An acidic protein surface poses a particular problem of recognition: its carboxylates are well served by water, and a binder has to repay the cost of displacing that water from them and from the nearby backbone. The target here, a DUF4240 domain-containing protein, presented such a surface, interspersed with aromatic and aliphatic side chains.

Target sequence: MWQLVEEAAAGAAGVEEQAKRLTELLTARTPEEVVEFARLFDEQLARANRWDLWAAAYVALGGCSDDGFDYFRSWLISLGRKAFEVALADPDALAGLGYDDEDFGDGEWLLHAAGHAYEQLTGQALPPTQTRPADTSGEPFDEDDWDGLVEQFPRLAARFDLS

The starting design was a 70-residue minibinder: DEERRRFRVRVIFEANRAQEEAWLAENPDALARKEARGRKPHPPGEPRDSPSPRDQAALLARVKALLDAL

Backbone model:
Amino acid sequence: MWQLVEEAAAGAAGVEEQAKRLTELLTARTPEEVVEFARLFDEQLARANRWDLWAAAYVALGGCSDDGFDYFRSWLISLGRKAFEVALADPDALAGLGYDDEDFGDGEWLLHAAGHAYEQLTGQALPPTQTRPADTSGEPFDEDDWDGLVEQFPRLAARFDLS
Amino acid sequence: DEERRRFRVRVIFEANRAQEEAWLAENPDALARKEARGRKPHPPGEPRDSPSPRDQAALLARVKALLDAL
């Protein structure tokens, strides 16, 4: 999984171009390999399904809906394995990574790459990897305590002009 | 100073919340889906429950520019 994501990122101008390249790379694979890629991709999305990561995205984006959190987690994967593991270890450490601020959390296109490749190879929709969404892990944050959120993520707050 | 920073934070977050509320008022099916799911992540491929990321980014850029001019 990570090898293909990182290969697609090389020289790409953003997640949209990366997603198109990833679809092309996956279309050169078997349908079974695409299904396995999708399963592994969803495993990383599930690993990032945490309230502390949602809170960090909330601070950086000035608010983060359910949809926005999906796009943010996909965007974390788009940054590559090392950056992804940095974020999981300490969400505020995202402030030190080398992405463009305007691209933060903009991972929607990448969510569809495996589905596009599978449909191109088979003429059918990619089978779902889970029957229902997993619950978000950790302690929910108070989305009305914005001062507390900024204090929890001081590096992100500084990078995104909240300080 | 610290009071200006707190004001900036409040204005930015309130603007985003107001945009989402206005969008949901015009999109009642999305509101019903959000209420049924609670704070669980949005499943991939389902219809949008909130303003687009582009619309959110455009709003916040305008709000930050206005605040910087003060």
């Amino acid at each position: 999984m990570w090898q293909l994501v990182e290969e697609a990122a090389a020289g790409a101008a953003g997640v949209e171009e990366q997603a198109k390249r990833l679809t092309e790379l996956l279309t050169a694979r078997t349908p079974e390999e695409v299904v396995e890629f999708a399963r592994l991709f969803d495993e990383q999305l599930a690993r990032a399904n945490r309230w502390d990561l949602w809170a960090a995205a909330y601070v950086a984006l000035g608010g983060c809906s359910d949809d926005g959190f999906d796009y943010f987690r996909s965007w974390l994967i788009s940054l590559g394995r090392k950056a992804f593991e940095v974020a999981l270890a300490d969400p505020d450490a995202l402030a030190g990574l080398g992405y463009d601020d305007e691209d933060f959390g903009d991972g929607e296109w990448l969510l569809h790459a495996a589905g596009h490749a599978y449909e191109q190879l088979t003429g059918q929709a990619l089978p779902p990897t889970q029957t229902r969404p997993a619950d978000t892990s950790g302690e929910p944050f108070d989305e009305d305590d914005w001062d507390g959120l900024v204090e929890q993520f001081p590096r992100l707050a500084a990078r995104f002009d909240l300080s | 100073d610290e009071e200006r920073r707190r004001f900036r934070v409040r204005v930015i977050f309130e603007a985003n919340r107001a945009q989402e509320e206005a969008w949901l008022a015009e999109n009642p099916d999305a509101l019903a889906r959000k209420e049924a799911r609670g704070r669980k992540p949005h499943p991939p491929g389902e219809p949008r429950d909130s303003p687009s990321p582009r619309d959110q980014a455009a709003l916040l850029a305008r709000v930050k520019a206005l605040l910087d001019a003060l």

All structures and effects came from computation, and none from experiment. A script chose the swaps, always in the binder, and each step was compared with the working design, the best found up to then.

Step 1, R5A+R8K+F13Q+S50N, underperformed in silico and gave no reliable pose. In the binder's first helix, F13 had rested against target Y58, G62, W146 and L162, R5 had touched target S163, and R8 had hydrogen-bonded to the target's D161 backbone. Loop residue S50 had bonded to target S65 and D67. Polar glutamine probably suited the hydrophobic patch poorly, though it was not tested alone.

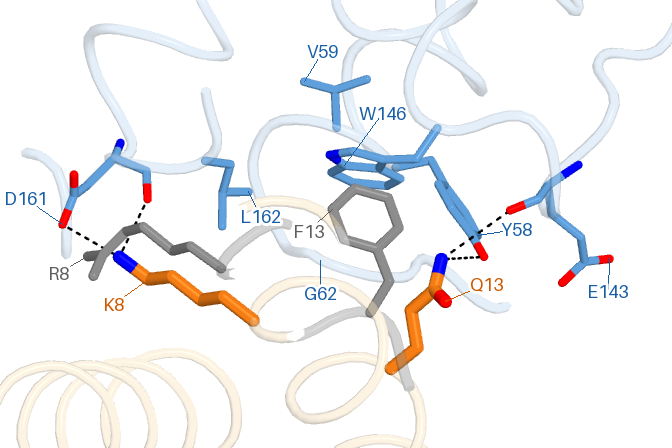
F13Q and R8K near target Y58, W146, D161 and L162, with old side chains gray, new ones orange and target residues blue. Dashes in these pictures mark polar contacts in a single prediction; the text counts only contacts that most of the models share.

In step 2, R8F+R17F+K40R+R48H, predicted affinity was lower and the placement uncertain. Binder R17 had hydrogen-bonded to target Y58 and the E143 backbone and paired with D144, none of which a phenyl ring can do. The swaps also removed R8's hydrogen-bond donor and the arginine that bridged from the loop to target E108; K40 had been peripheral.

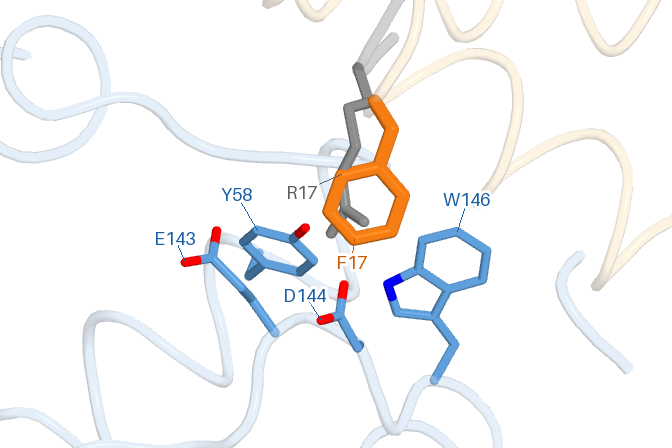
R17F, laid onto the earlier pose, with target Y58, E143, D144 and W146.

Step 3, F13D+R39F, brought a predicted loss, with no dependable complex. Binder R39 had only grazed the target, so the likelier cause was a carboxylate replacing F13 in a hydrophobic patch surrounded by acids.

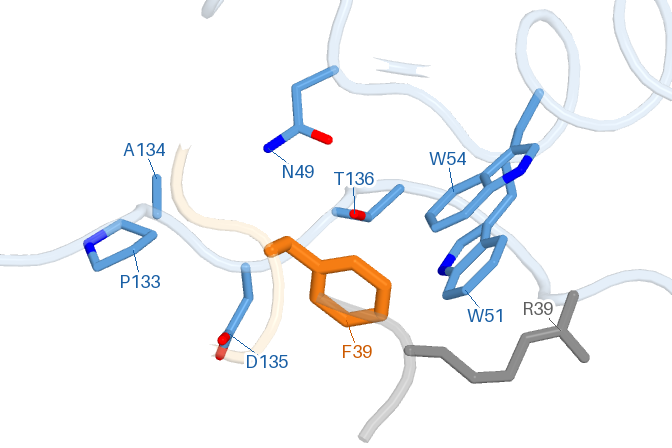
R39F, laid onto the earlier pose, near target W51, W54 and T136.

H42K+P53I came out ahead in the prediction at step 4 and became the working design. In the binder's third helix, P53 had lain against target Y71, whereas isoleucine reached L61, G105 and D106. Loop residue K42 kept histidine's contact with target D67, while S50 lost a hydrogen bond to it. Broader packing, added positive charge or both may have helped.

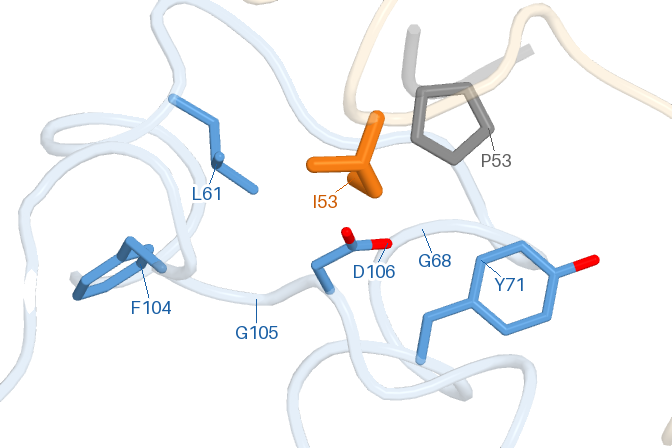
P53I among target L61, Y71, G105 and D106.

Step 5, S50R, underperformed in silico. The loop serine had hydrogen-bonded to target S65, and with arginine no convincing pose emerged. Even beside acidic residues, this position apparently lacked room for a long cation.

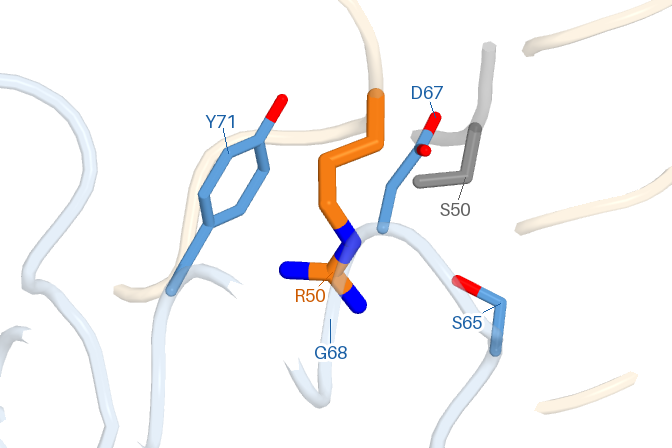
S50R beside target S65, D67 and Y71.

With R39W+D49S+A57K, step 6, the prediction was essentially unchanged, and the working design stayed. Binder W39 packed against target W51, S49 kept a backbone bond to target D67 without aspartate's like charge, and K57 reached the target backbone at E102 and F104. Binder R54, however, lost its salt bridge to target D106, perhaps offsetting these additions.

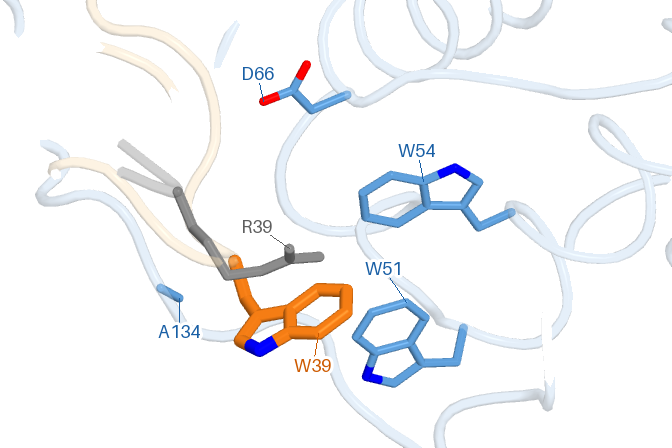
R39W near target W51, W54 and D66.

Step 7, R5K+R37W+R48Y, came out behind in the prediction. Binder positions 5, 37 and 48 gave up salt bridges to target D147, D67 and E108, respectively. Tryptophan found no stable partner, and although tyrosine packed on target Y71 and hydrogen-bonded to E108, that seemed insufficient compensation.

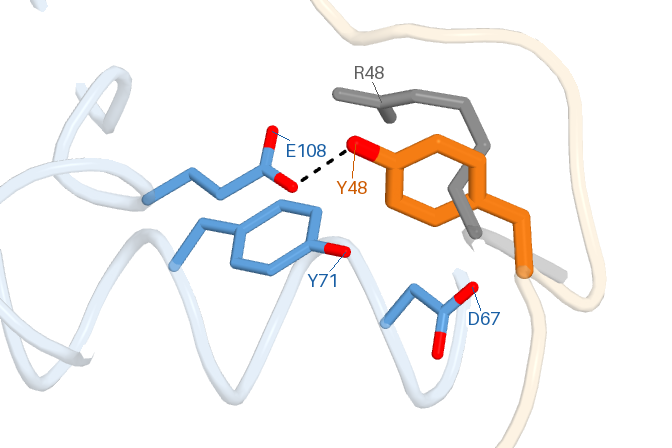
R48Y with target D67, Y71 and E108.

A large predicted loss followed R5Q+E20K+L60V in step 8, leaving the pose unresolved. Binder R5 had paired with target D147, L60 had covered target G62, and E20 had scarcely reached the surface. Neutral glutamine could not form that ion pair, and the shorter valine may have fallen short of the glycine.

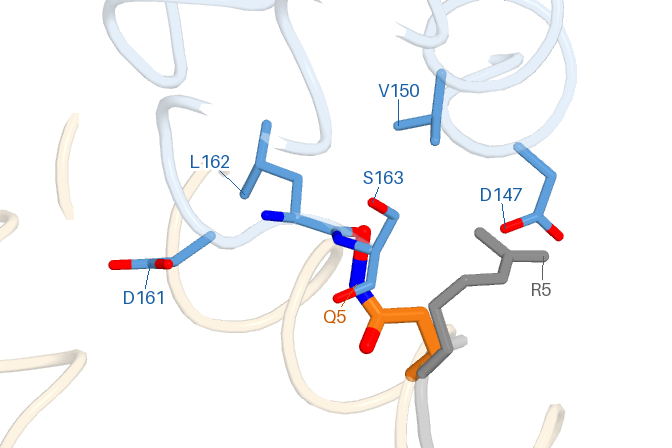
R5Q near target D147, L162 and S163.

For step 9, V9M+I53H+Q56S, predicted affinity was lower, with no trustworthy pose. Binder V9 had fitted against target W146, V150 and L162, I53 against target L61, G105 and D106, and Q56 had bonded to the target backbone at L61 and G63. Serine was probably too short for those bonds, but either packing change could also have mattered.

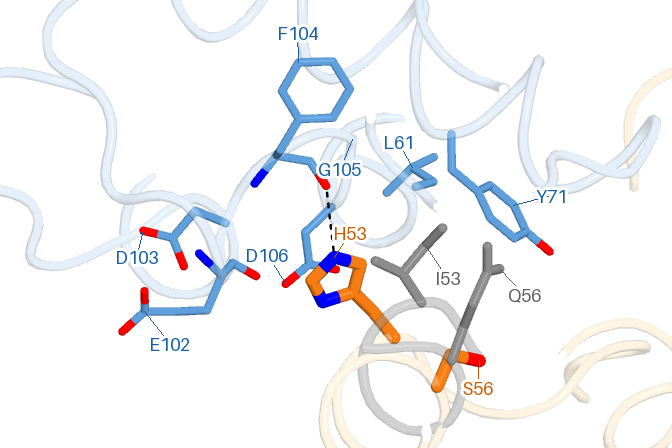
I53H and Q56S near target L61, G105 and D106.

Step 10, P43R+R48P+A57K+A61R, yielded a predicted gain and was carried forward. Two third-helix alanines without steady contacts became long cations: K57 bonded to the target's E102 and F104 backbone and paired with D106, while R61 paired with target E102. Binder K42 also gained a bridge to target D67. These additions plausibly outweighed the lost bridges from binder R48 and R54 and reduced packing by I53. The new loop residues, R43 and P48, only brushed the target.

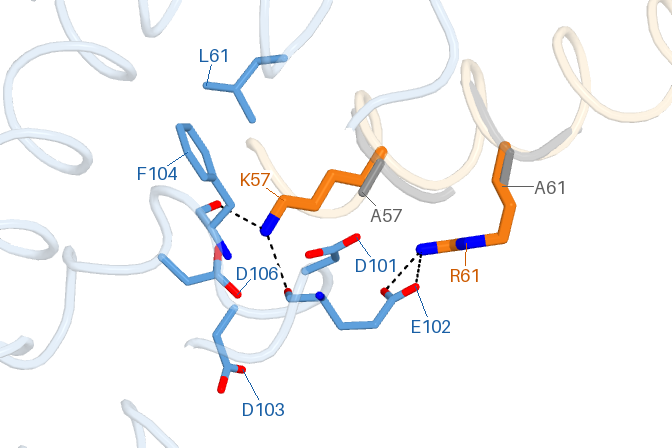
A57K and A61R facing target D101, E102, F104 and D106.

R5Q+R6H+R8Y+F13L fell far behind in the prediction at step 11. Binder Q5 still touched target S163, but H6 traded a salt bridge to target D147 for a hydrogen bond, and Y8 lost hold of target D161. The pose shifted, and binder L13, V9 and I12 all lost contact with target L162. Despite new contacts elsewhere, the first helix appeared to have loosened.

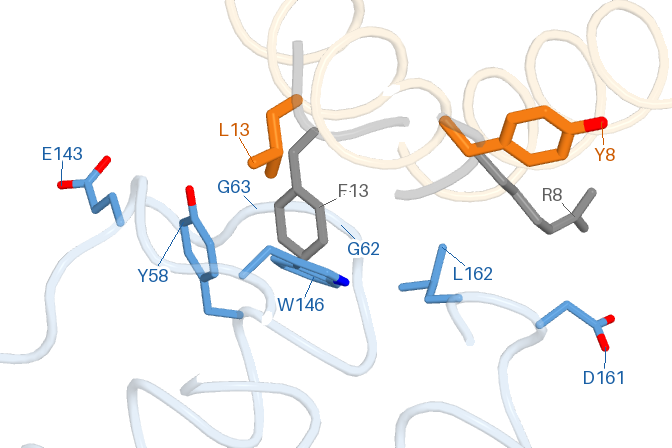
F13L and R8Y near target Y58, W146, D161 and L162.

Step 12, R39W+E46L+D49S, outperformed the working design by a wide margin in silico and replaced it. Loop residue E46 had made no steady contact; in a shifted pose, leucine nestled against target W51, W54, Y58, F141 and E143. Binder W39 and S49 hydrogen-bonded to target D66 and D67, respectively. Binder K42 moved from D67 to the target tryptophans, K34 gained a bridge to D67, and K57 lost its bridge to target D106. Removing two acids and filling an aromatic pocket offered a likely explanation. The other two swaps had appeared in the neutral step 6, which pointed toward E46L, although the background differed.

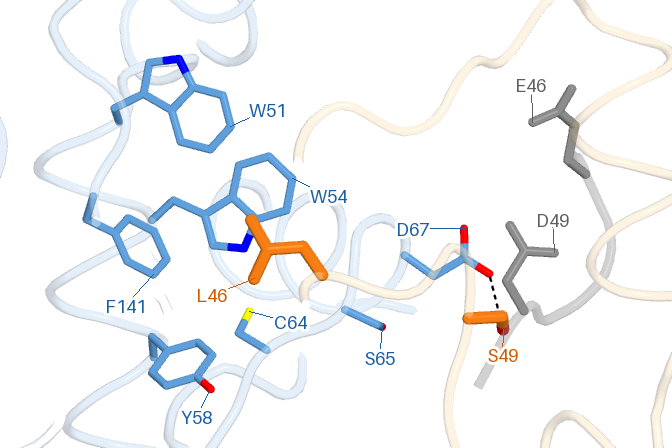
E46L and D49S with target W51, W54, Y58, D67 and F141, the old binder laid onto the new pose.

Predicted affinity was much lower for G45K+L46M+S50T+R61H, step 13, and no credible pose remained. Binder G45 had bonded through its backbone to target E143, next to the pocket-filling L46, while S50 had bonded to target S65 and R61 had paired with target E102. The loop may have depended on glycine's conformational freedom or leucine's shape, but the effects could not be separated.

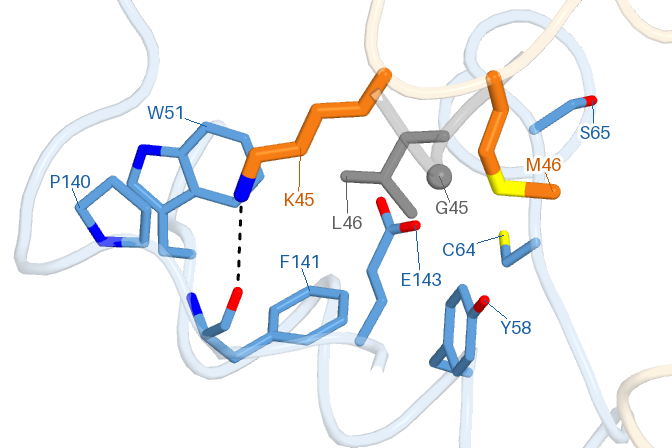
L46M and G45K near target W51, Y58, F141 and E143.

Step 14, L59F, came out ahead in the prediction and was kept. Neither side chain at this third-helix position steadily touched the target. Binder K34 gained packing on target D67 and L60 on target G62, while W39 lost packing on target D66. The contacts did not clearly explain the gain, which may have been indirect.

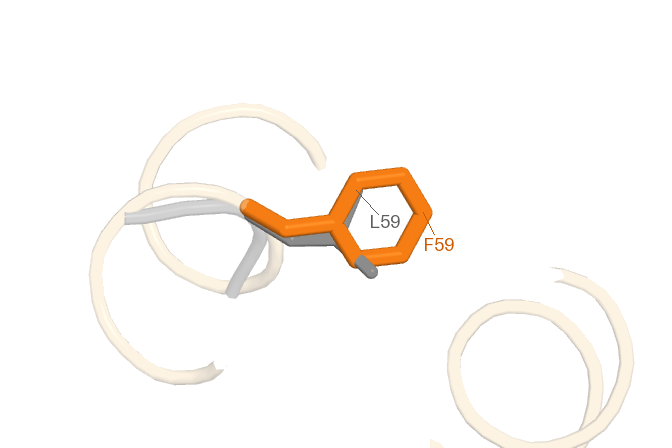
L59F, with no target residue close enough to be drawn.

Step 15, F13M+K34F+P44G+P48S, produced a large predicted loss and no settled pose. It removed the aromatic ring from the binder's first-helix contact and the second-helix charge that bridged target D66 and D67. Replacing two prolines probably also slackened the loop, where P48 had shared a backbone hydrogen bond with target D67.

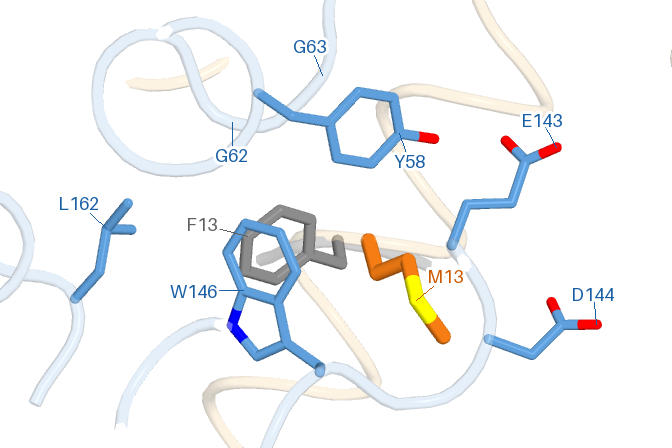
F13M near target Y58, G62, W146 and L162.

K34L alone, step 16, badly underperformed in silico, without a reliable pose. Binder K34 had both packed against and formed salt bridges with target D66 and D67. Leucine offered hydrocarbon but no charge, suggesting that the ammonium group was what this acidic pair required.

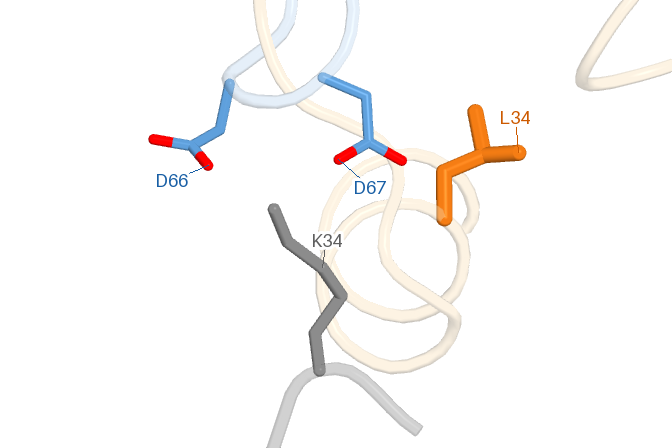
K34L, laid onto the earlier pose, beside target D66 and D67.

The best design was that of step 14, combining R39W+H42K+P43R+E46L+R48P+D49S+P53I+A57K+L59F+A61R. It came out far ahead of the start in the prediction, with a confidently modelled interface.

Final sequence: DEERRRFRVRVIFEANRAQEEAWLAENPDALARKEARGWKPKRPGLPPSSPSIRDQKAFLRRVKALLDAL

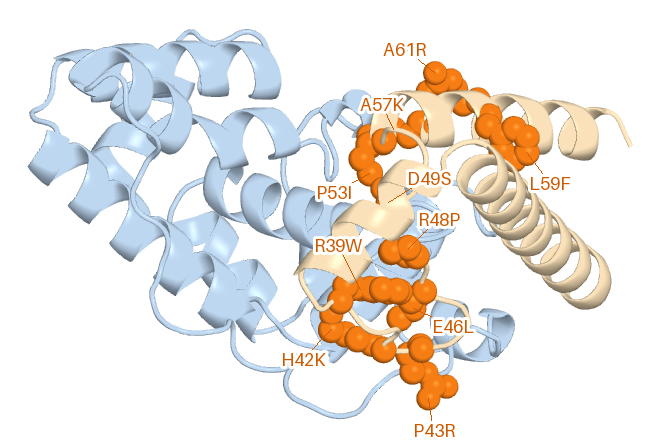
The final complex, with the target pale blue, the binder pale orange and side chains that differ from the start as orange spheres.

The predictions favored hydrophobic anchors surrounded by well-placed cations. Binder V9 and F13 covered the target patch around W146 and L162, L46 occupied the aromatic pocket of target W51, W54, Y58 and F141, and I53 lay against target L61. Among the cations, K34 at target D66 and D67 had the most direct support, accompanied by binder R6, R17 and R61 at target D147, D144 and E102. Long hydrogen-bond donors at binder R8, Q56 and K57 reached target backbone, while the small G45, S49 and S50 suited the closely fitted loop. F59 helped without steady contact.

The predictions argued against a hydrocarbon side chain at binder position 34 and a bulky cation at 50. Less directly, since these swaps came in groups, they disfavored replacing F13, stripping arginines from the first helix and leaving acids at 46 and 49. Positive charge appeared useful where it had both room and a partner.